# Tuning a nanobody against a NIPSNAP domain protein

The starting design is a nanobody set against a NIPSNAP domain-containing protein from Bacillales. Structures and binding outcomes here all come from computation, with nothing measured.

Target: MIYRRKTYRILPEKYEEFNRFFHQYLLPNQRKHGAKLVGRWVTENRDEIVAIWEYQDMRHYEEIEEKIRRDDLHSQAQQRRQELGELVIESRQDFMTATGTYHGARRGKP

Starting nanobody: AVQLQASGGGFVQPGGSLRLSCAASGFTAILNSMGWFRQAPGKEREFVSAIYWEFGSTYYADSVKGRFTISRDNSKNTVYLQMNSLRAEDTATYYCAAANIFRLGNPTKMDYWGQGTQVTVSS

Predicted starting complex, target first:
């Protein structure tokens, strides 16, 4: 398993708009093509969003991303993003692996 | 590691056009942006243009707005810089660069750099 971390720095006043954009355009395309969202969080001041996605390996990630880019939802998202203007001050992605197995109080959860 | 190969430089008369290409290879999945910088003899390297993967956003230095267009071929991890209405002051070595970070208004921090390609605008 590998994990993709997406980090966004945003203007707090743009949080609601960016979150709606994610749920309307980005998440449906990701789910349709088999991307697994581990979680997506916003900081207390609403100036940072972190999302973590899980993939089998880099090939699996690249296959999903190729399908996403070919989907009409991708083109619609790009067009909508241009209409909304700048939502994000900074973004970054990283690919990570687990440091171990962390079986807590809940079976079958990370 | 990511490798960048820039091409398409050359000699052109004022008012002419050139198209630069930059192909990325290696572990390109981590890239979030690519762009172009230039450096004329005796000057600091300066930002020209950048394109960001996630939002499809494009940015230009004021000196090139309306004359240069950056674009991306998603299927080939390649970006292009279409340079129209070239002027003598556009003469420089043009560098392709790439990053895993997008920063609004601060395009100068890049993680990977290609070798330059020379653009000369002269009569």
């Amino acid at each position: 398993m590998i994990y993709r971390r997406k980090t966004y720095r945003i203007l707090p006043e743009k949080y609601e708009e960016f979150n709606r954009f994610f749920h309307q355009y980005l998440l449906p395309n990701q789910r349709k093509h088999g991307a697994k969202l581990v979680g997506r969080w916003v900081t207390e001041n609403r100036d940072e969003i972190v999302a973590i996605w899980e993939y089998q390996d880099m090939r699996h990630y690249e296959e999903i991303e190729e399908k996403i880019r070919r989907d009409d939802l991708h083109s619609q998202a790009q067009q909508r993003r241009q209409e909304l203007g700048e939502l994000v001050i900074e973004s970054r992605q990283d690919f990570m692996t687990a440091t171990g197995t962390y079986h807590g109080a809940r079976r079958g959860k990370p | 590691a990511v490798q960048l190969q820039a091409s398409g430089g050359g000699f052109v008369q004022p008012g002419g056009s050139l198209r630069l290409s930059c192909a990325a290879s290696g572990f390109t999945a981590i890239l979030n942006s690519m762009g172009w910088f230039r450096q004329a003899p005796g000057k600091e390297r300066e930002f020209v243009s950048a394109i960001y993967w996630e939002f499809g956003s494009t940015y230009y230095a004021d000196s090139v707005k309306g004359r240069f267009t950056i674009s991306r071929d998603n299927s080939k991890n390649t970006v292009y810089l279409q340079m129209n209405s070239l002027r003598a002051e556009d003469t420089a070595t043009y560098y392709c660069a790439a990053a895993n970070i997008f920063r609004l208004g601060n395009p100068t921090k890049m993680d990977y750099w290609g070798q330059g390609t020379q653009v000369t605008v002269s009569s």

Numbering runs sequentially along each chain, without an antibody scheme. The nanobody's CDR1 and CDR3 loops hydrogen-bond to a target strand at Ile89, Ser91 and Gln93. CDR2 reaches the target's Lys6, Tyr8, Arg81 and Glu86, while framework residue Asn74 rests against target Arg69. Each step changes the nanobody and is compared with the working design, the best version so far.

## 1. Leu31→Phe

Leu31, in CDR1, hydrogen-bonds to target Gln93 through its backbone. With phenylalanine, predicted affinity is about the same. The bond persists, probably because it does not rely on a leucine side chain.

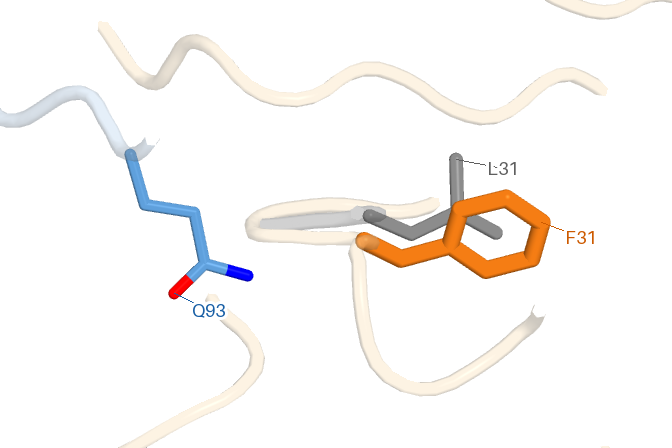
Leu31→Phe beside target Gln93, with the old side chain gray, the new one orange and the target blue. Dashes in these pictures mark polar contacts in a single prediction; the discussion ignores those that don't recur across predictions.

## 2. Leu31→Asp

The same leucine, with its backbone link to target Gln93, now becomes acidic. Predicted binding hardly moves. Asp31 forms a salt bridge with target Arg69 and hydrogen bonds with Tyr61 and Gln93, but sits near the target's like-charged Glu65. Nanobody Phe27 and Ile30 also lose their contacts, so gains and losses may cancel.

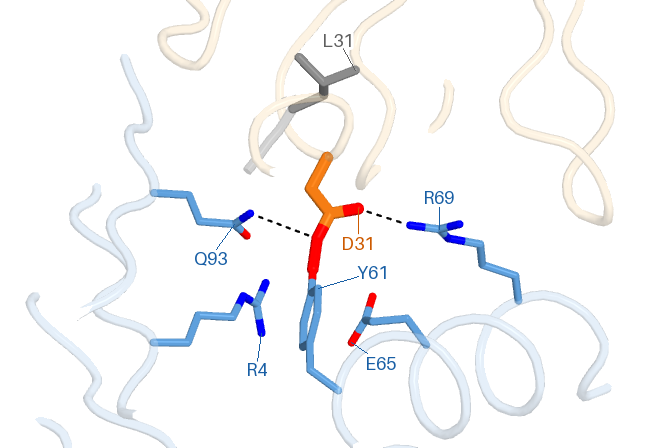
Leu31→Asp among target Tyr61, Glu65, Arg69 and Gln93, with the old binder laid onto the new pose.

## 3. Leu31→His

Histidine takes the leucine's place beside target Gln93. Again, predicted affinity is similar, and Leu31 stays. His31 only grazes Gln93. With three dissimilar replacements tolerated, this side chain appears to matter little.

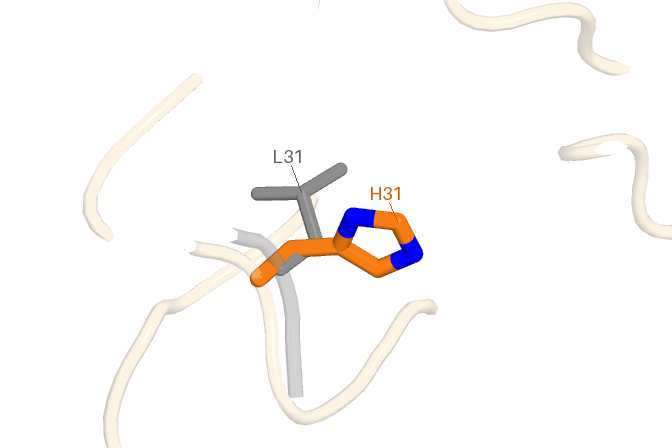
Leu31→His, with no target residue close enough to be drawn.

## 4. Ile30→Gly

Ile30 of CDR1 leans on target Phe95 and makes a backbone hydrogen bond to target Gln93. Removing its side chain leaves predicted binding essentially unchanged, and the change is set aside. Gly30 scarcely meets either partner, suggesting that these contacts are dispensable.

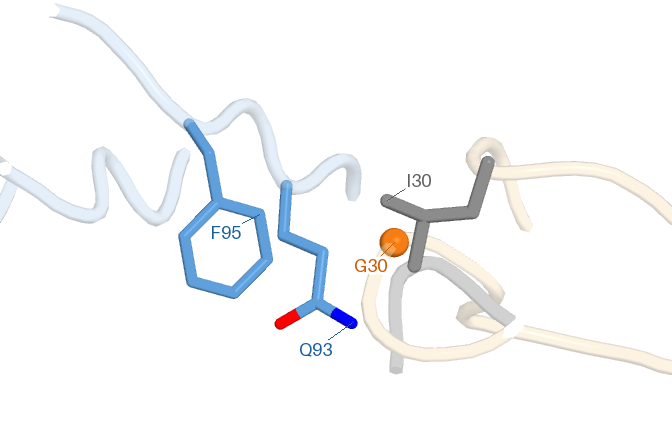
Ile30→Gly beside target Gln93 and Phe95.

## 5. Phe55→Tyr + Leu104→Phe

Phe55, in CDR2, lies against target Arg81. Leu104, in CDR3, touches target Glu86 and Ile89 and pairs backbones with the latter. The variant is predicted to bind about as well and is not adopted.

Tyr55 adds target Phe21 and Leu26, while Phe104 shifts to target Val88, Glu90 and Ser91 and keeps the backbone bond. Extra contacts need not mean a better fit.

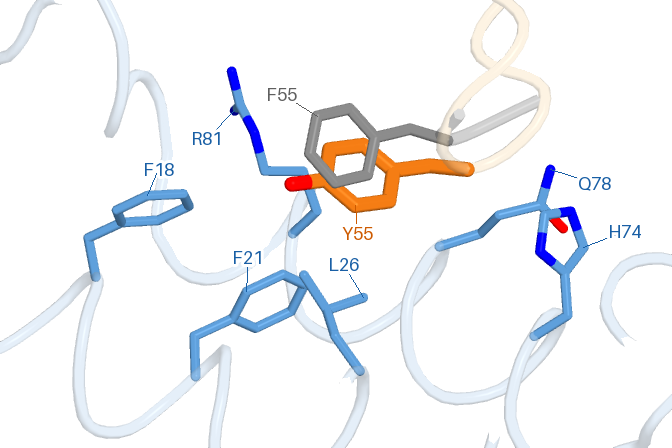
Phe55→Tyr near target Phe21, Leu26, Gln78 and Arg81, with the old binder laid onto the new pose.

## 6. Glu54→Met

Glu54, in CDR2, forms a salt bridge with target Lys6 and both touches and hydrogen-bonds to target Tyr8. Methionine is predicted to diminish binding, so glutamate stays. No reliable pose emerges, but a likely cause is the missing carboxylate, which serves both the lysine's charge and the tyrosine's hydroxyl.

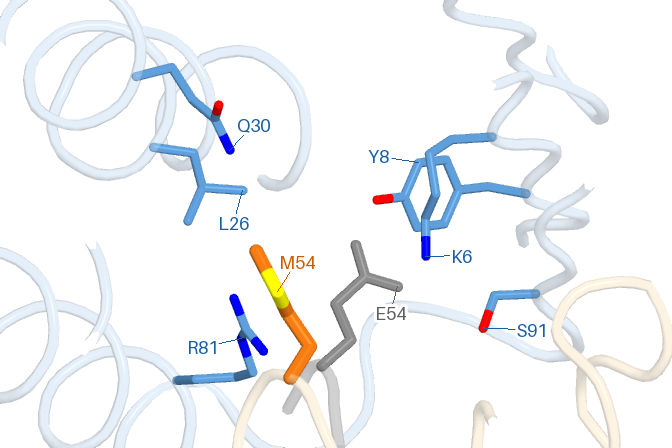
Glu54→Met laid onto the earlier pose, near target Lys6, Tyr8 and Arg81.

## 7. Phe102→Pro

Phe102 of CDR3 shares a backbone-to-backbone hydrogen bond with target Ser91. Predicted affinity is lower with proline, and the change is dropped. The variant's placement is uncertain. Proline lacks a backbone NH and restricts the chain's shape, so it may upset pairing with the target strand.

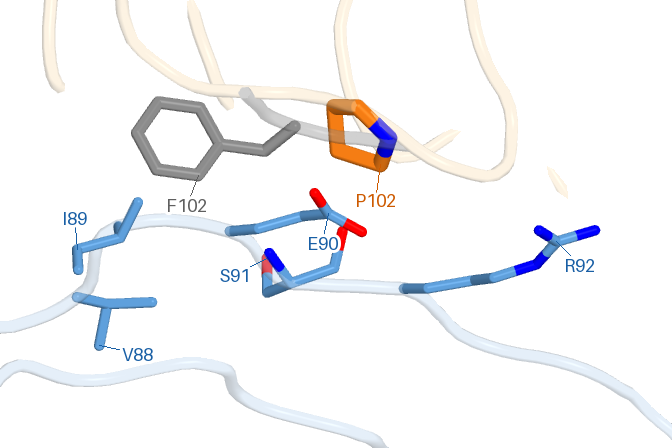
Phe102→Pro laid onto the earlier pose, along target Val88 to Arg92.

## 8. Arg103→Thr + Leu104→Lys

In CDR3, Arg103 makes a salt bridge with target Glu90, and Leu104 sits against target Glu86 and Ile89. Predicted affinity is far lower, and both originals stay. The model cannot place this variant with confidence. Threonine cannot supply the salt bridge, and lysine puts a charge at a partly nonpolar contact, so either or both could be responsible.

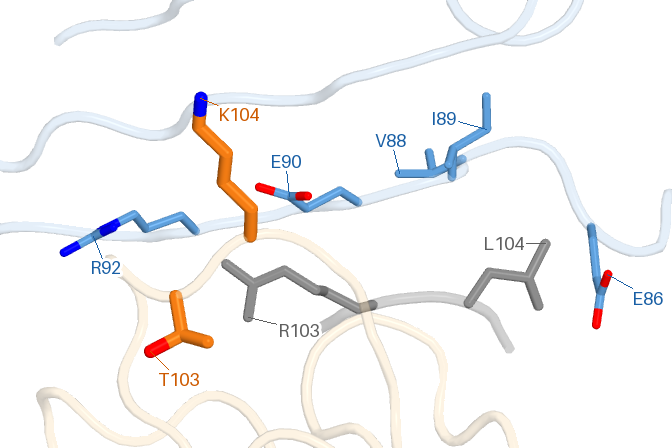
Arg103→Thr + Leu104→Lys laid onto the earlier pose, near target Glu86, Ile89 and Glu90.

## 9. Phe27→Leu + Glu54→Tyr

Phe27, in CDR1, touches target Met58, while Glu54 engages target Lys6 and Tyr8. The pair is predicted to diminish binding and is discarded. There is no dependable pose to inspect. Loss of the carboxylate would fit step 6, though the smaller residue at position 27 may contribute.

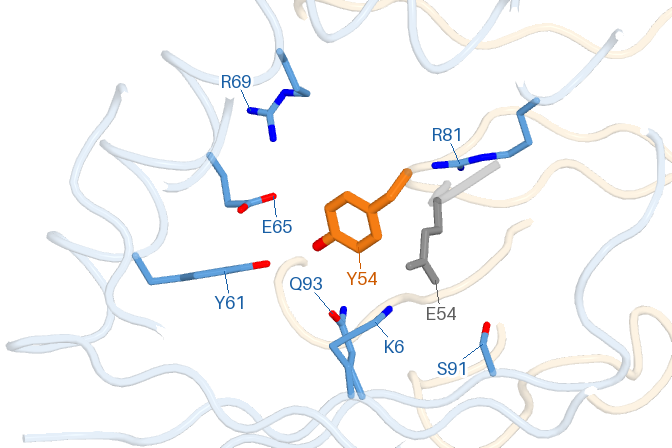
Glu54→Tyr laid onto the earlier pose, near target Lys6, Tyr61 and Ser91.

## 10. Ile101→Tyr + Phe102→Arg

Ile101 of CDR3 rests on target Glu90 and Arg92, and Phe102 bonds to the backbone of target Ser91. Predicted affinity is lower, leaving the start as the working design. The new contacts are uncertain. Added bulk at 101 or positive charge at 102 might disturb the loop's fit along the strand.

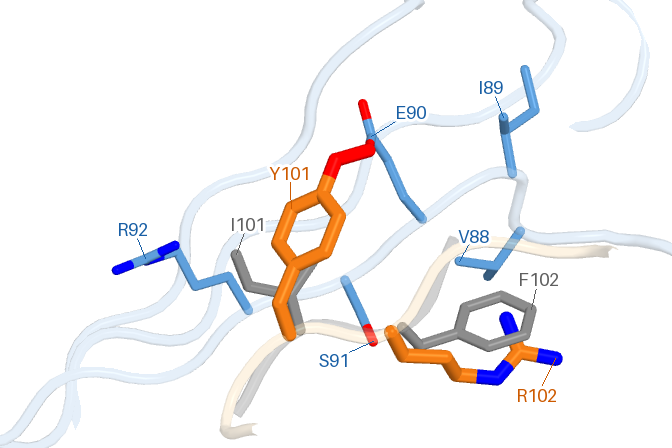
Ile101→Tyr + Phe102→Arg along target Val88 to Arg92.

## 11. Asn32→Glu

Asn32, in CDR1, hydrogen-bonds to target Ser91, including its backbone. Glutamate is predicted to boost binding and enters the working design.

Glu32 retains a hydrogen bond to Ser91, lies against target Ser91 and Arg92, and adds a salt bridge with target Lys6. Nanobody Phe27 and Ala29 also gain contact with target Phe95. The longer, charged side chain probably helps by reaching the lysine without giving up the serine.

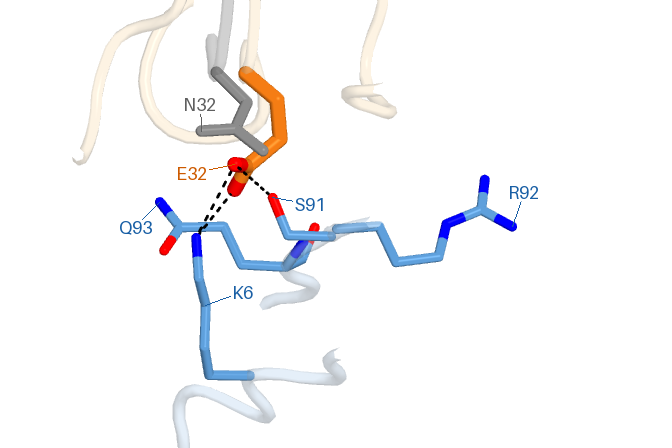
Asn32→Glu with target Lys6, Ser91, Arg92 and Gln93.

## 12. Glu32→Ser

Serine replaces the glutamate that spans target Lys6, Ser91 and Arg92. This is predicted to diminish binding sharply, so Glu32 remains. No trustworthy pose results, but serine is short and neutral, which supports the idea that reach and charge matter here.

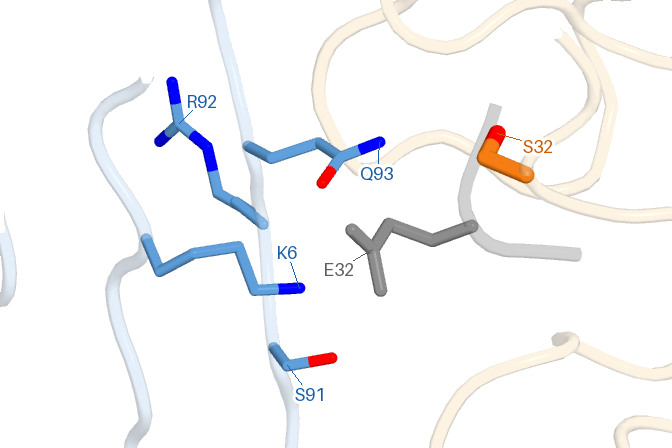
Glu32→Ser with target Lys6, Ser91, Arg92 and Gln93.

## 13. Ala29→Arg + Ile101→Tyr

Ala29 of CDR1 touches target Phe95 and bonds through its backbone to target Gln93. Ile101 meets target Glu90 and Arg92. With both replaced, predicted affinity is lower, and neither change is kept.

Arg29 trades its old partners for target Met58 and a salt bridge with Glu62, Tyr101 keeps only Arg92, and nanobody Phe27 loses its packing. The salt bridge apparently cannot repay these losses. Tyr101 also features in step 10, but neither step isolates it.

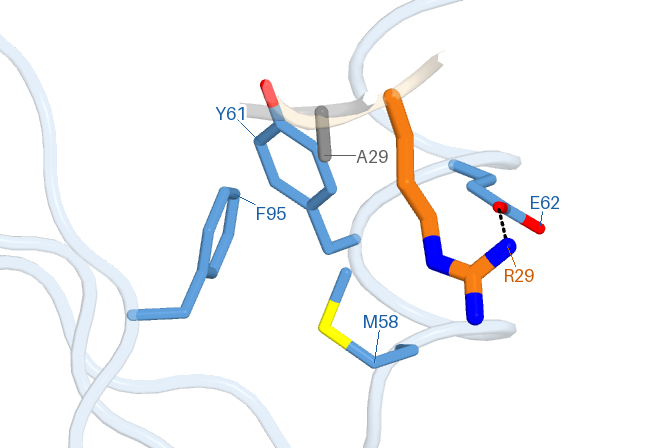
Ala29→Arg among target Met58, Tyr61, Glu62 and Phe95.

## 14. Ile30→Gly + Ile101→Thr

Ile30 contacts target Phe95, and Ile101 contacts target Glu90 and Arg92. Predicted affinity holds roughly level, so the working design stands. Gly30 makes little contact, as before. Thr101 still touches Glu90 and hydrogen-bonds to Arg92, perhaps because it shares isoleucine's branched shape while adding a hydroxyl.

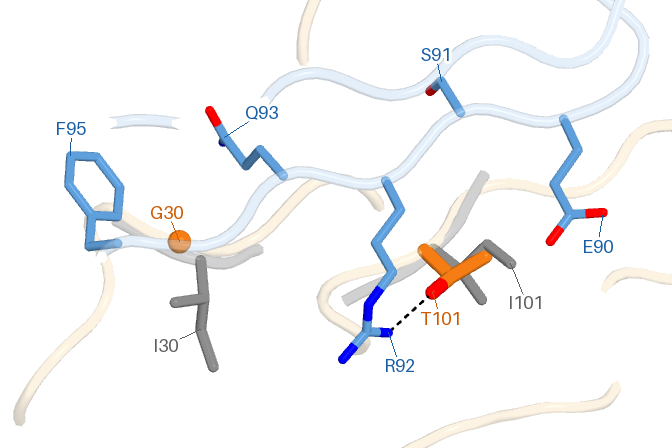
Ile30→Gly + Ile101→Thr near target Glu90, Arg92, Gln93 and Phe95.

## 15. Phe55→Gln

In the current working design, Phe55 nestles against target Phe21, Arg81 and Val88. Glutamine gives lower predicted affinity and is rejected. It merely brushes the surrounding residues, suggesting that a flexible polar side chain fills this largely nonpolar site less well than a ring.

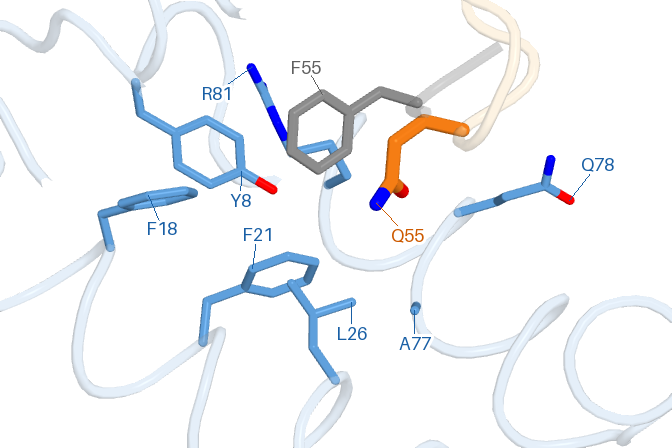
Phe55→Gln among target Phe21, Leu26, Gln78 and Arg81.

## 16. Asn100→Arg

Asn100, in CDR3, has only glancing contact with target Ser91, Arg92 and Gln93. Predicted affinity is higher with arginine, which is carried forward. Arg100 forms a salt bridge with target Asp94. Its length and positive charge likely let it use a partner that asparagine leaves unengaged.

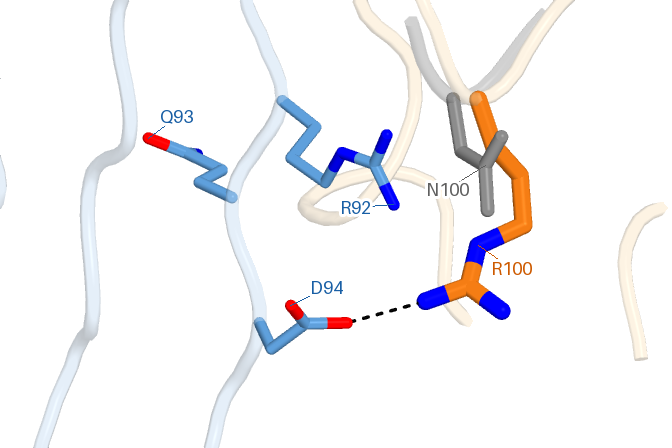
Asn100→Arg beside target Arg92, Gln93 and Asp94.

## 17. Phe55→Tyr + Leu104→Tyr

Phe55 now rests on target Phe21, and Leu104 on target Glu86 and Ile89. The two tyrosines are predicted to diminish binding and are left out.

Tyr104 preserves the leucine's contacts, while Tyr55 adds target Leu26, Arg81 and a backbone hydrogen bond to Gln78, so the contacts do not explain the decline. Step 5 tolerates Tyr55, hinting at a cost from Tyr104, though the working design differs there.

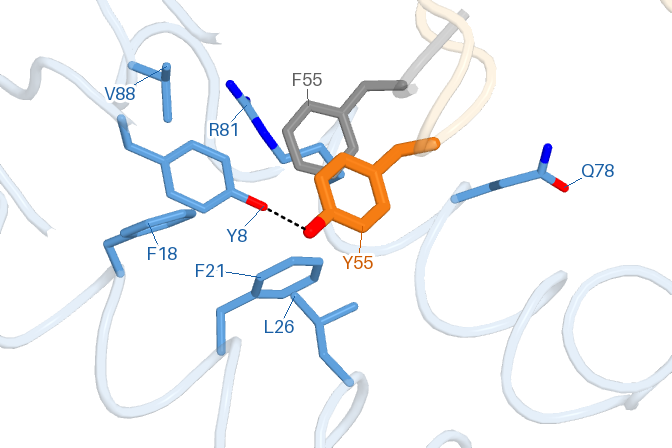
Phe55→Tyr among target Phe21, Leu26, Gln78 and Arg81.

## 18. Trp53→Leu + Lys109→Arg

Neither Trp53 in CDR2 nor Lys109 in CDR3 has a consistent target contact. Together the changes are predicted to boost binding, and both join the working design.

The new residues also lack lasting contacts, but nanobody Tyr52 and Phe102 now meet target Val88. The effect may be indirect, through how the loops settle, and cannot be assigned to either change alone.

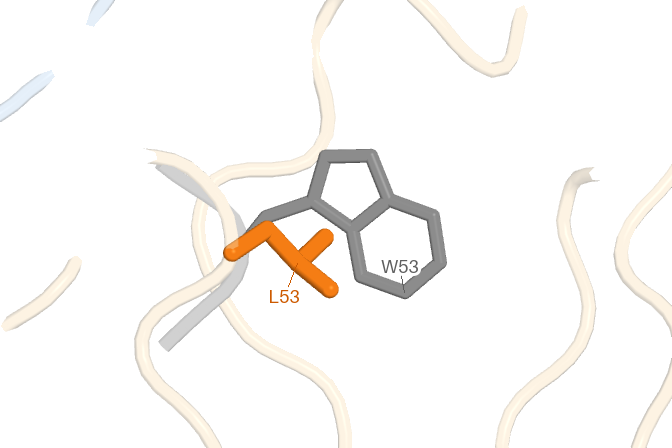
Trp53→Leu, with no target residue near enough to be drawn.

## 19. Ser33→Met + Gly56→Asp

Ser33 of CDR1 has no regular target partner, and Gly56 of CDR2 just skims target Gln82. Predicted binding is much the same, so neither change is adopted. Met33 stays unengaged, while Asp56 gains a salt bridge with target Arg69 and a hydrogen bond with target Gln78. Nanobody Tyr52 loses contact with target Val88, which may offset the gain.

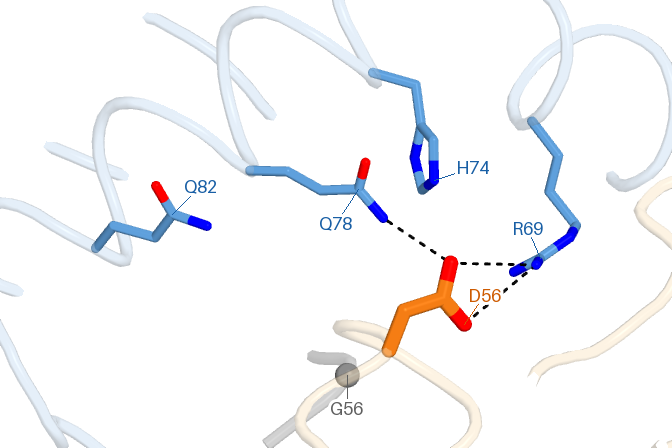
Gly56→Asp near target Arg69, His74, Gln78 and Gln82.

## The resulting design

The best design is that of step 18, carrying Asn32→Glu + Trp53→Leu + Asn100→Arg + Lys109→Arg. Its predicted affinity is far higher than the start's, and its interface is modelled with confidence.

Final nanobody: AVQLQASGGGFVQPGGSLRLSCAASGFTAILESMGWFRQAPGKEREFVSAIYLEFGSTYYADSVKGRFTISRDNSKNTVYLQMNSLRAEDTATYYCAAARIFRLGNPTRMDYWGQGTQVTVSS

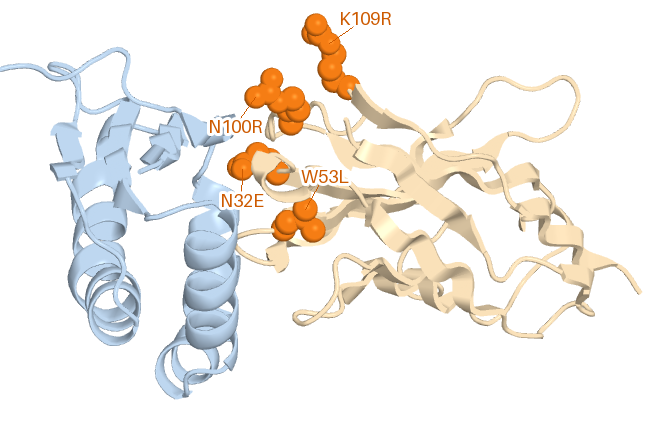
The final complex, with the target pale blue, the nanobody pale orange and side chains that differ from the start as orange spheres.

## What this target wants from a binder

The predictions favor glutamates at nanobody positions 32 and 54, both pairing with target Lys6 while hydrogen-bonding to target Ser91 and Tyr8, respectively. They also favor a CDR3 whose backbone at 102 and 104 pairs with target Ser91 and Ile89, with arginines at 100 and 103 meeting target Asp94 and Glu90.

Around that core, the models prefer an aromatic ring at nanobody position 55, near target Arg81 and Val88. They accept isoleucine or threonine at 101 and leucine or phenylalanine at 104. Nanobody Phe27 and Ala29 cover target Phe95, Leu53 and Arg109 are favored as a pair, and positions 30 and 31 tolerate the replacements tried.

The predictions argue against removing either key carboxylate, placing proline at 102 or exchanging the ring at 55 for glutamine. Paired changes also cast doubt on arginine at 29 or 102, tyrosine at 101, threonine at 103, and lysine or tyrosine at 104. New salt bridges appear most useful when the existing packing survives.